The starting design was a 93-residue helical minibinder, modelled against a bromodomain-containing protein from Bilateria.

Target: MYSSYEYSYPHSKEQQPIDPEQLFMTLKNILQQVKSHAAAWPFQKPVDKCEAPDYYDHIKFPMDLKSMQDRLKNRYYVHKRIFTADMTRIFSNCRAYNDPDTEYYKCANTLEKFLHQKLKEFKLLD

Starting design: RPELSEEEQERLVQIIRDALEEASEAAPQGEDALIVMAGYFAQGLAASKARVTPEGVREAYRQAAREEGLEEEPPEEAEERIRLLLEAVRAVQ

The predicted pose of the binder on its target:
């Protein structure tokens, strides 16, 4: 998916420019749907250190859906790739910390498939 | 539109410096440092309500880059970073 105006970004390999307000509204919509998904319950807020004392010894770059909501509200997501990078980190952290046979791991896989469908629907896939 | 005051310019320089520092920490995580810089800059603008002009952003970037040790970057890379900062202004203004 390359057009002449995509060549205006030689160092970033970014997609064609998207209106900033349109991008914000699209990402808001996607985040709302991800947060509402049945598989999202493990990822709604930061992992509580009191409940998992060793978590932050293993996971150096935590991410969760509440933190993403805050970043969205604060206008951090000016490009689709930093949004998808944060989402991917939620799932990769989960799969790194938890065994593959846990419900947490299965939730990460399920929610990531759902995210992929939404990114495709809104034409945010590369 | 009036030129930025010295205080307004210093505030803009600090926002850009903070964004550059955050982006440098993101690079080891495999993230695109240019777009992370733009994200943190937009966030800092939204939080501070800082007044901006395109000329102010260009000047503030050059000062911030000098202070962060980037003054020898190729001109094309500097222009790309400035372009991304200006796009971030549009996102929050």
């Amino acid at each position: 998916m390359y057009s002449s105006y995509e060549y205006s970004y030689p160092h970033s390999k970014e997609q064609q420019p998207i209106d900033p307000e349109q991008l914000f509204m699209t990402l808001k919509n996607i985040l709302q749907q991800v947060k509402s998904h049945a598989a999202a319950w493990p990822f709604q807020k930061p992992v509580d250190k009191c409940e998992a004392p060793d978590y932050y010894d293993h996971i150096k770059f935590p991410m969760d859906l509440k933190s993403m909501q805050d970043r969205l509200k604060n206008r951090y997501y000016v490009h689709k790739r930093i949004f998808t990078a944060d989402m991917t980190r939620i799932f990769s952290n989960c799969r790194a910390y938890n065994d593959p046979d846990t419900e947490y791991y299965k939730c990460a896989n399920t929610l990531e498939k759902f995210l992929h469908q939404k990114l495709k629907e809104f034409k945010l896939l590369d | 539109r009036p030129e930025l005051s010295e205080e307004e310019q210093e505030r803009l320089v600090q926002i850009i410096r903070d964004a550059l520092e955050e982006a440098s920490e993101a690079a080891p995580q495999g993230e695109d440092a240019l777009i992370v810089m733009a994200g943190y800059f937009a966030q800092g603008l939204a939080a501070s309500k800082a007044r901006v002009t395109p000329e102010g952003v260009r000047e503030a970037y050059r000062q911030a880059a000098r202070e962060e040790g980037l003054e020898e970057e190729p001109p094309e890379e500097a222009e790309e970073r400035i372009r991304l900062l200006l796009e971030a202004v549009r996102a929050v203004q």

Binder helix 2 lay across the target, with I35 against target H79 and I82, Q43 against N74, and A46 against R75. On the same helix, Y40 hydrogen-bonded to target R71 and rested on Y76. From helix 1, Q29 reached target F61 and R89, while loop residues E31 and D32 formed salt bridges with target R89 and R81, respectively. In helix 4, R90 and A91 met target P20.

All structures and binding effects described here were computed, not measured.

## Mutant 1: Y40R

Y40R ranked far worse than the starting design. The tyrosine had engaged target R71 and Y76, but with arginine no reliable pose emerged. Trading an aromatic ring for a positive charge beside R71 probably cost packing and added repulsion.

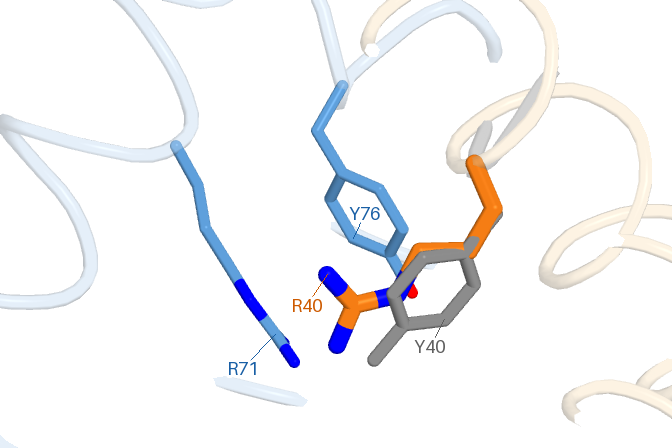
Y40R overlaid on the earlier pose, with the old side chain gray, the new one orange, and target R71 and Y76 blue. In every panel, a dashed line is a polar contact in that particular model; the text follows the consensus of the predictions, so the two can differ.

## Mutant 2: D32K, Q43R

D32K with Q43R was predicted to be very damaging, leaving the binder without a clear placement. D32 had paired with target R81, and Q43 had leaned on target N74. Adding positive charges near this arginine-rich surface plausibly caused repulsion.

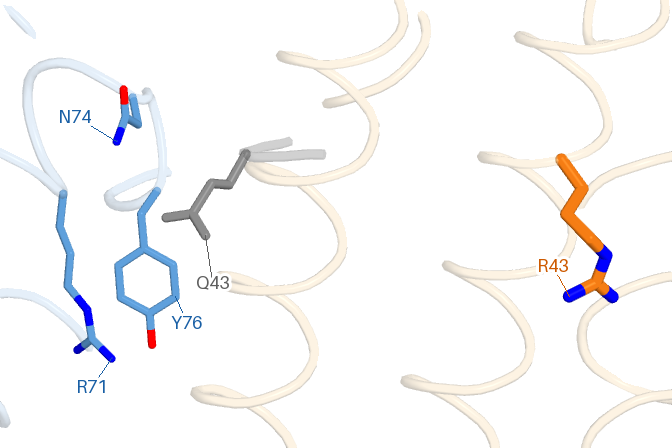
Q43R overlaid on the earlier pose, near target R71, N74 and Y76.

## Mutant 3: Q29F, A38V, Y40I, R83M

The calculation strongly disfavored Q29F, A38V, Y40I and R83M together, and gave no dependable pose. Hydrophobic side chains replaced Q29 and Y40, the hydrogen-bond partners of target R89 and R71, though neither change could be singled out.

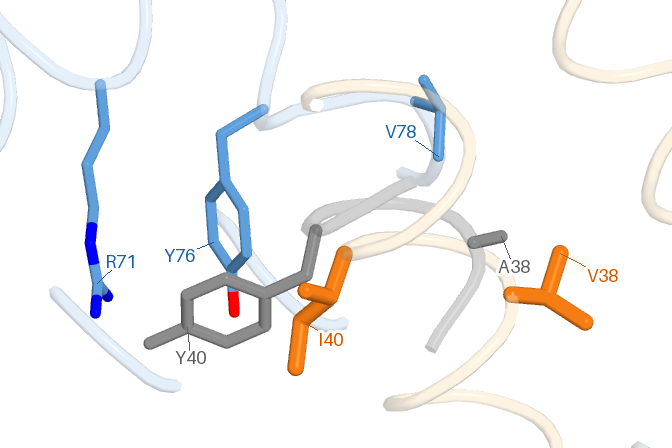
Y40I and A38V on the earlier pose, with target R71, Y76 and V78.

## Mutant 4: E77H

E77H ranked about the same and was not kept. The pose shifted, but neither side chain at this helix 4 position held a lasting target contact.

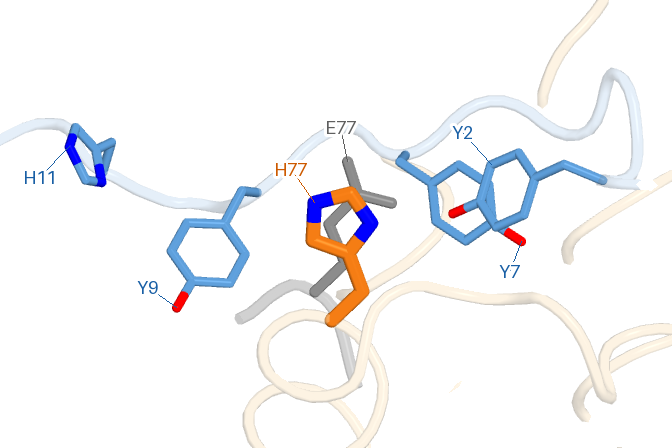
E77H with target Y2, Y7, Y9 and H11.

## Mutant 5: Q29E, A47K

Q29E with A47K was expected to help, and this mutant became the working design. In helix 2, the long lysine reached target N74, which alanine had not. The binder shifted, bringing Q43 onto target Y76. However, position 29 let go of target F61 and R89, and binder E31 lost its salt bridge to R89. The helix 2 gains may have outweighed those losses.

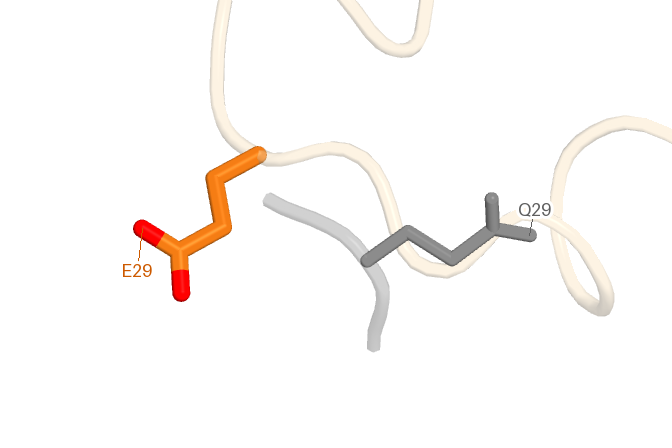
Q29E with the old binder laid onto the new pose, and no target residue near enough to draw.

## Mutant 6: P74M, L84N

P74M with L84N ranked far worse than the working design, and the binder adopted a different pose. The loop proline had only grazed target Y2, and neither new residue held a contact, so the contacts explained little. Losing a rigid proline or a hydrophobic leucine may have unsettled the binder's fold.

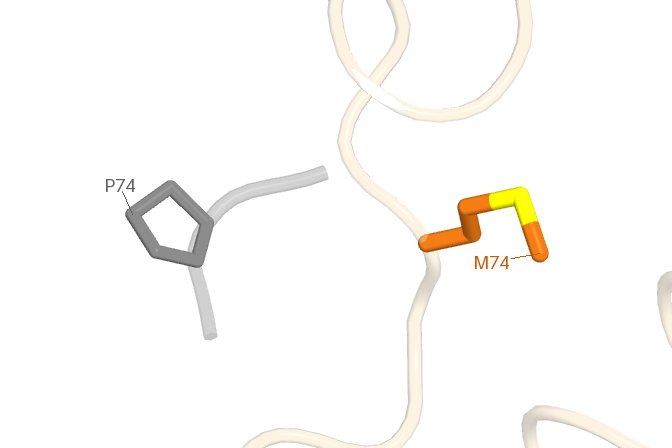
P74M with the old binder laid onto the new pose, and no target residue in drawing range.

## Mutant 7: Y40M, K47S, E77L, L84F

The predicted effect of Y40M, K47S, E77L and L84F was strongly negative, with no trustworthy pose. Methionine lacked tyrosine's ring and hydroxyl for target Y76 and R71, and serine was probably too short to reach target N74.

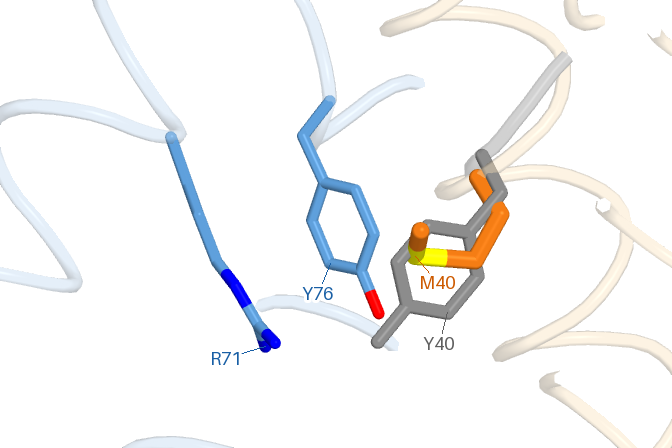
Y40M beside target R71 and Y76.

## Mutant 8: Y40G, Q63R

Y40G with Q63R was expected to hurt badly, and the binder's placement became uncertain. Q63, in helix 3, had no stable target contact, so removing the tyrosine side chain from target R71 and Y76 was the likelier cause.

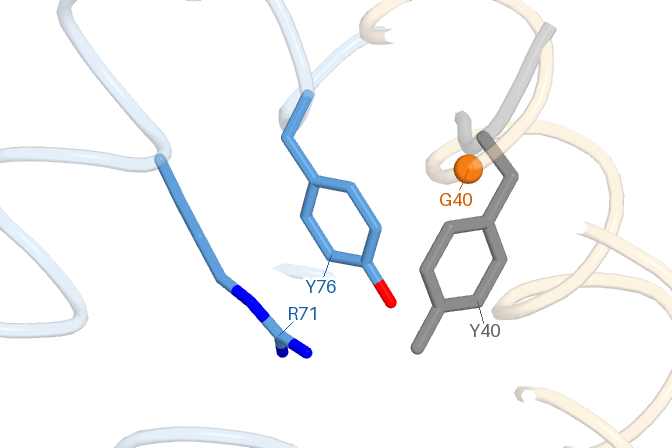
Y40G beside target R71 and Y76.

## Mutant 9: I35S, V36L, A38M, Y40I

I35S, V36L, A38M and Y40I, all in helix 2, ranked far worse and yielded no convincing pose. Small, polar serine probably could not replace isoleucine against target H79 and I82, and the tyrosine was gone again.

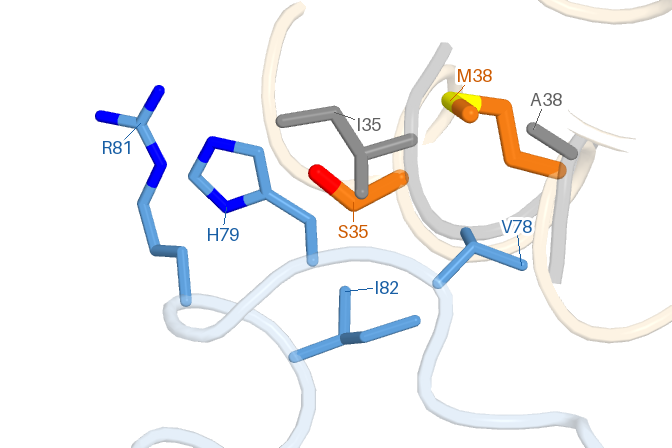
I35S and A38M on the earlier pose, with target V78, H79, R81 and I82.

## Mutant 10: I35L

I35L alone was predicted to be advantageous and joined the working design. As the pose shifted, leucine kept the contact with target H79 and exchanged I82 for R81. Leucine matches isoleucine in size but branches farther from the backbone, which may have suited both this surface and the binder's helix.

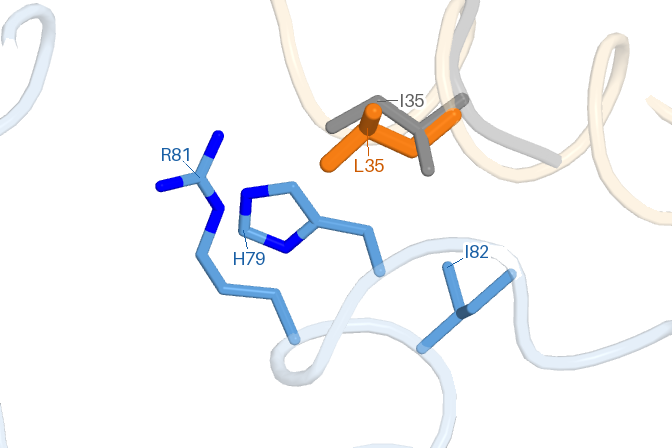
I35L among target H79, R81 and I82.

## Mutant 11: E31D, A38R, K47M, E80V

E31D, A38R, K47M and E80V were heavily disfavored by the calculation, which could not place the binder reliably. By now E31 formed a salt bridge with target R81, which the shorter aspartate might have missed. Arginine at 38 may also have crowded target V78.

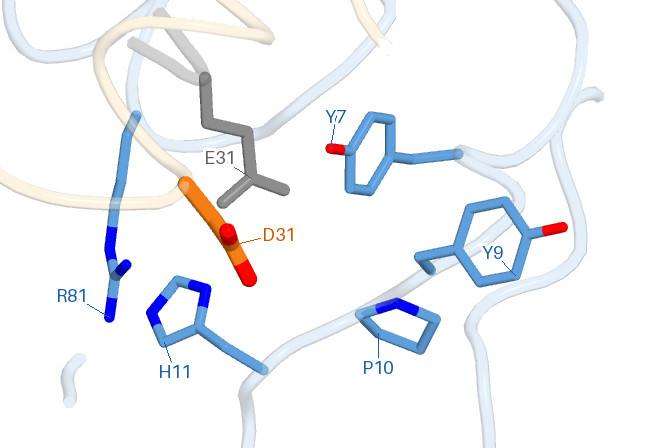
E31D with target Y7, Y9, P10, H11 and R81.

## Mutant 12: E29Q, E31Y, A46R, L70M

E29Q, E31Y, A46R and L70M ranked better, and all were carried forward. The restored Q29 lay against target F61 and made a backbone hydrogen bond with R89. Y31 gave up the salt bridge to target R81, instead packing against F61 and A85 and hydrogen-bonding to D86, a patch that plausibly suited a ring with a polar tip.

R46 spanned target N74 and R75 despite the latter's like charge, where alanine had only brushed N74. Loop residue M70 held no contact, and binder A91 eased off target P20 as the pose shifted. No single edit could be credited.

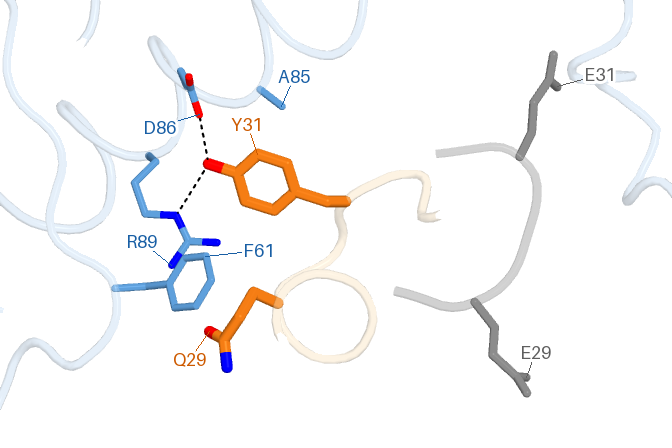
E31Y and E29Q in the new pose with the old binder overlaid, near target F61, A85, D86 and R89.

## Mutant 13: Y31W, A42G, K47H, E87Q

Y31W, A42G, K47H and E87Q were predicted to be severely damaging, and no clear pose remained. The bulkier tryptophan lacked tyrosine's hydroxyl for target D86, while glycine may have loosened helix 2.

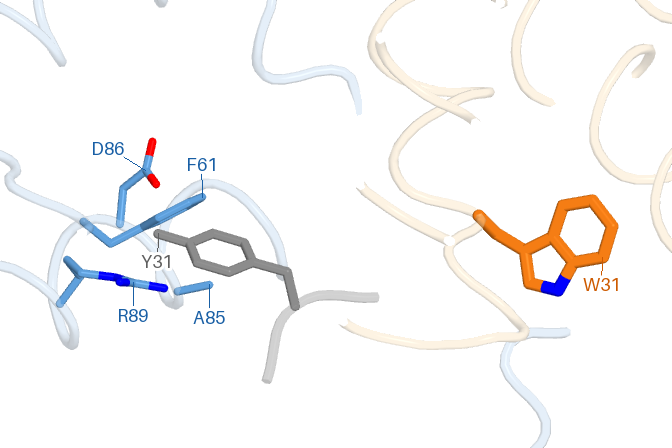
Y31W on the earlier pose, with target F61, A85, D86 and R89.

## Mutant 14: E25K, A38V, K47Y, V92E

Combining E25K, A38V, K47Y and V92E had a large negative predicted effect and left the pose unresolved. K47 had rested on target N74, while the others had only skimmed the target. A rigid ring may have fitted poorly in place of flexible lysine, but the cause was unclear.

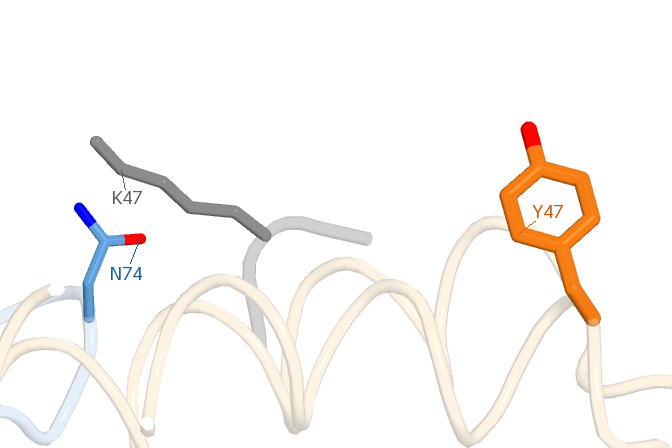
K47Y on the earlier pose, beside target N74.

## Mutant 15: E76D, E77M, R83K, R90D

E76D, E77M, R83K and R90D were predicted to be tolerated, ranking about level, and were not kept. Among these helix 4 positions only 83 approached the target, trading a faint contact with Q15 for similar ones with K13 and E14 as the pose shifted.

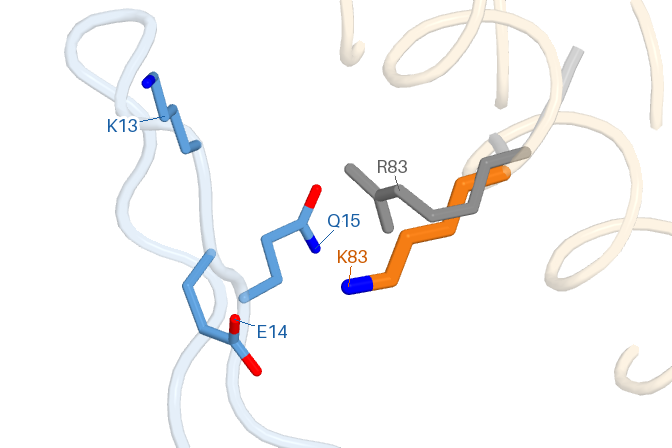
R83K near target K13, E14 and Q15.

## Mutant 16: A38E, R46Q

A38E with R46Q ranked far worse. In a shifted pose, E38 pressed against target H79, whereas alanine had grazed V78. Q46 lost the arginine's packing with target N74 and R75. Either that loss or the larger, charged residue at 38 could have been responsible.

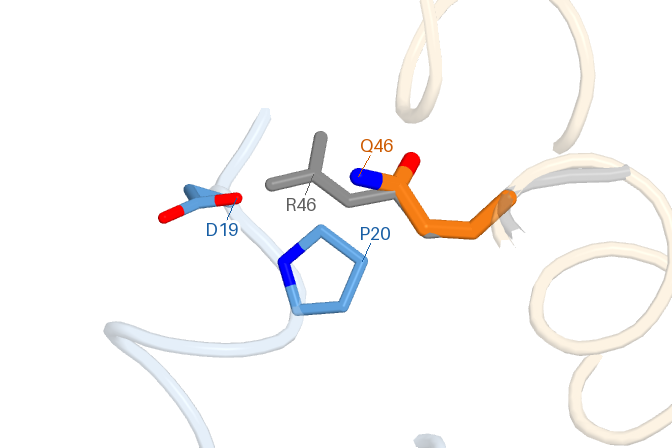
R46Q in the new pose with the old binder overlaid, near target D19 and P20.

## Mutant 17: Q29W, G39R, Q43E, A91W

Q29W, G39R, Q43E and A91W were expected to hurt greatly, and gave no credible pose. G39 had sat close to target Y76, V78 and I82, probably leaving little room for arginine. Q43E also put a charge where glutamine had met target N74 and Y76.

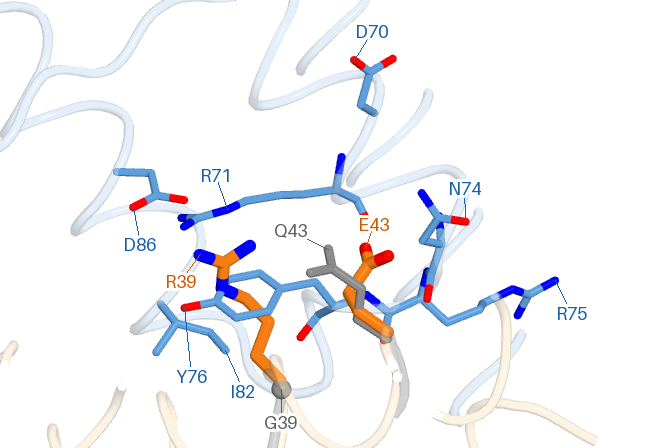
G39R and Q43E on the earlier pose, with target residues including R71, N74, Y76 and I82.

## Mutant 18: Y31S, A38M, E76D, R83N

The calculation disfavored Y31S, A38M, E76D and R83N. The pose shifted, and serine kept none of the tyrosine's contacts with target F61, A85 and D86. M38 gained packing against target V78, apparently too little to compensate, while D76 and N83 held no contacts.

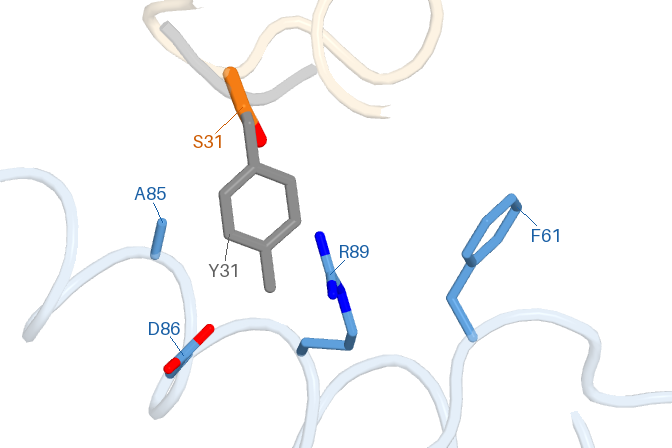
Y31S with target F61, A85, D86 and R89.

## Mutant 19: Y31W, D32E, K47M, A91H

Y31W, D32E, K47M and A91H ranked far worse, without a reliable pose. Tryptophan again replaced the hydrogen-bond partner of target D86. D32E preserved the charge facing target R81, but its extra length may have strained that salt bridge.

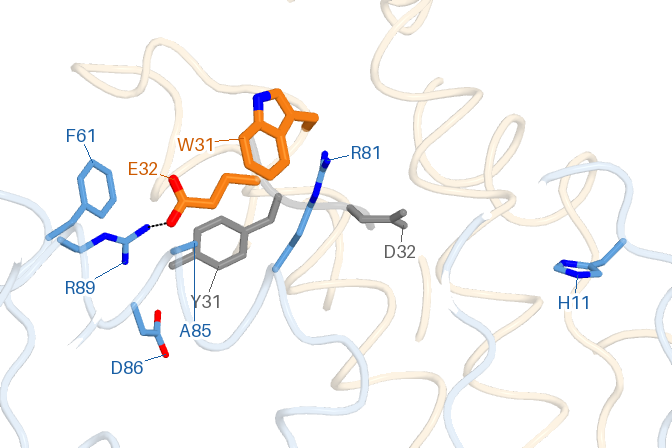
Y31W and D32E with target H11, F61, R81, A85, D86 and R89.

## What the predictions favor

The best design was mutant 12, which ranked far better than the start and had a confidently predicted interface. It carried E31Y, I35L, A46R, A47K and L70M, with position 29 back to glutamine.

Final design: RPELSEEEQERLVQIIRDALEEASEAAPQGYDALLVMAGYFAQGLRKSKARVTPEGVREAYRQAAREEGMEEEPPEEAEERIRLLLEAVRAVQ

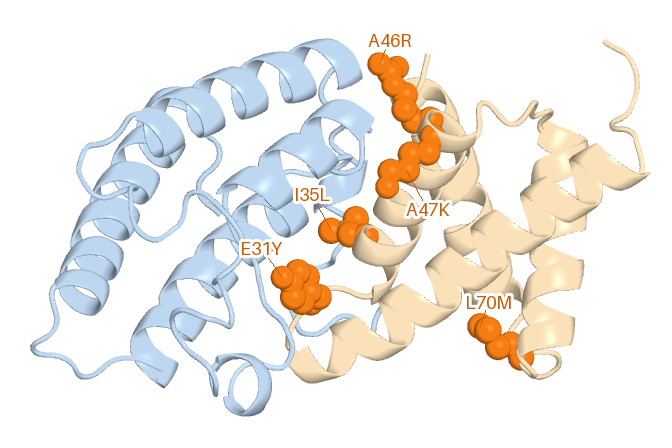
The final complex, with the target pale blue, the binder pale orange, and side chains changed from the start as orange spheres.

The predictions favor an interface built on binder helix 2, with tyrosine at 40 for target R71 and Y76, and leucine at 35 for target H79 and R81. Single edits supported both choices. Evidence from combined edits points to long, polar side chains at binder 43, 46 and 47 (glutamine, arginine and lysine) around target N74, R75 and Y76.

Ahead of that helix, the favored design has glutamine at 29 for target F61 and R89, tyrosine at 31 for target F61, A85 and D86, and aspartate at 32 for target R81. Binder positions 76, 77, 83 and 90 in helix 4 appear more forgiving.

The clearest thing to avoid is replacing binder Y40. The calculation also disfavored mutants with tryptophan or serine at 31, positive charges at 32 and 43, larger residues at 38 or 39, or substitutes for K47, although each of those edits came with others.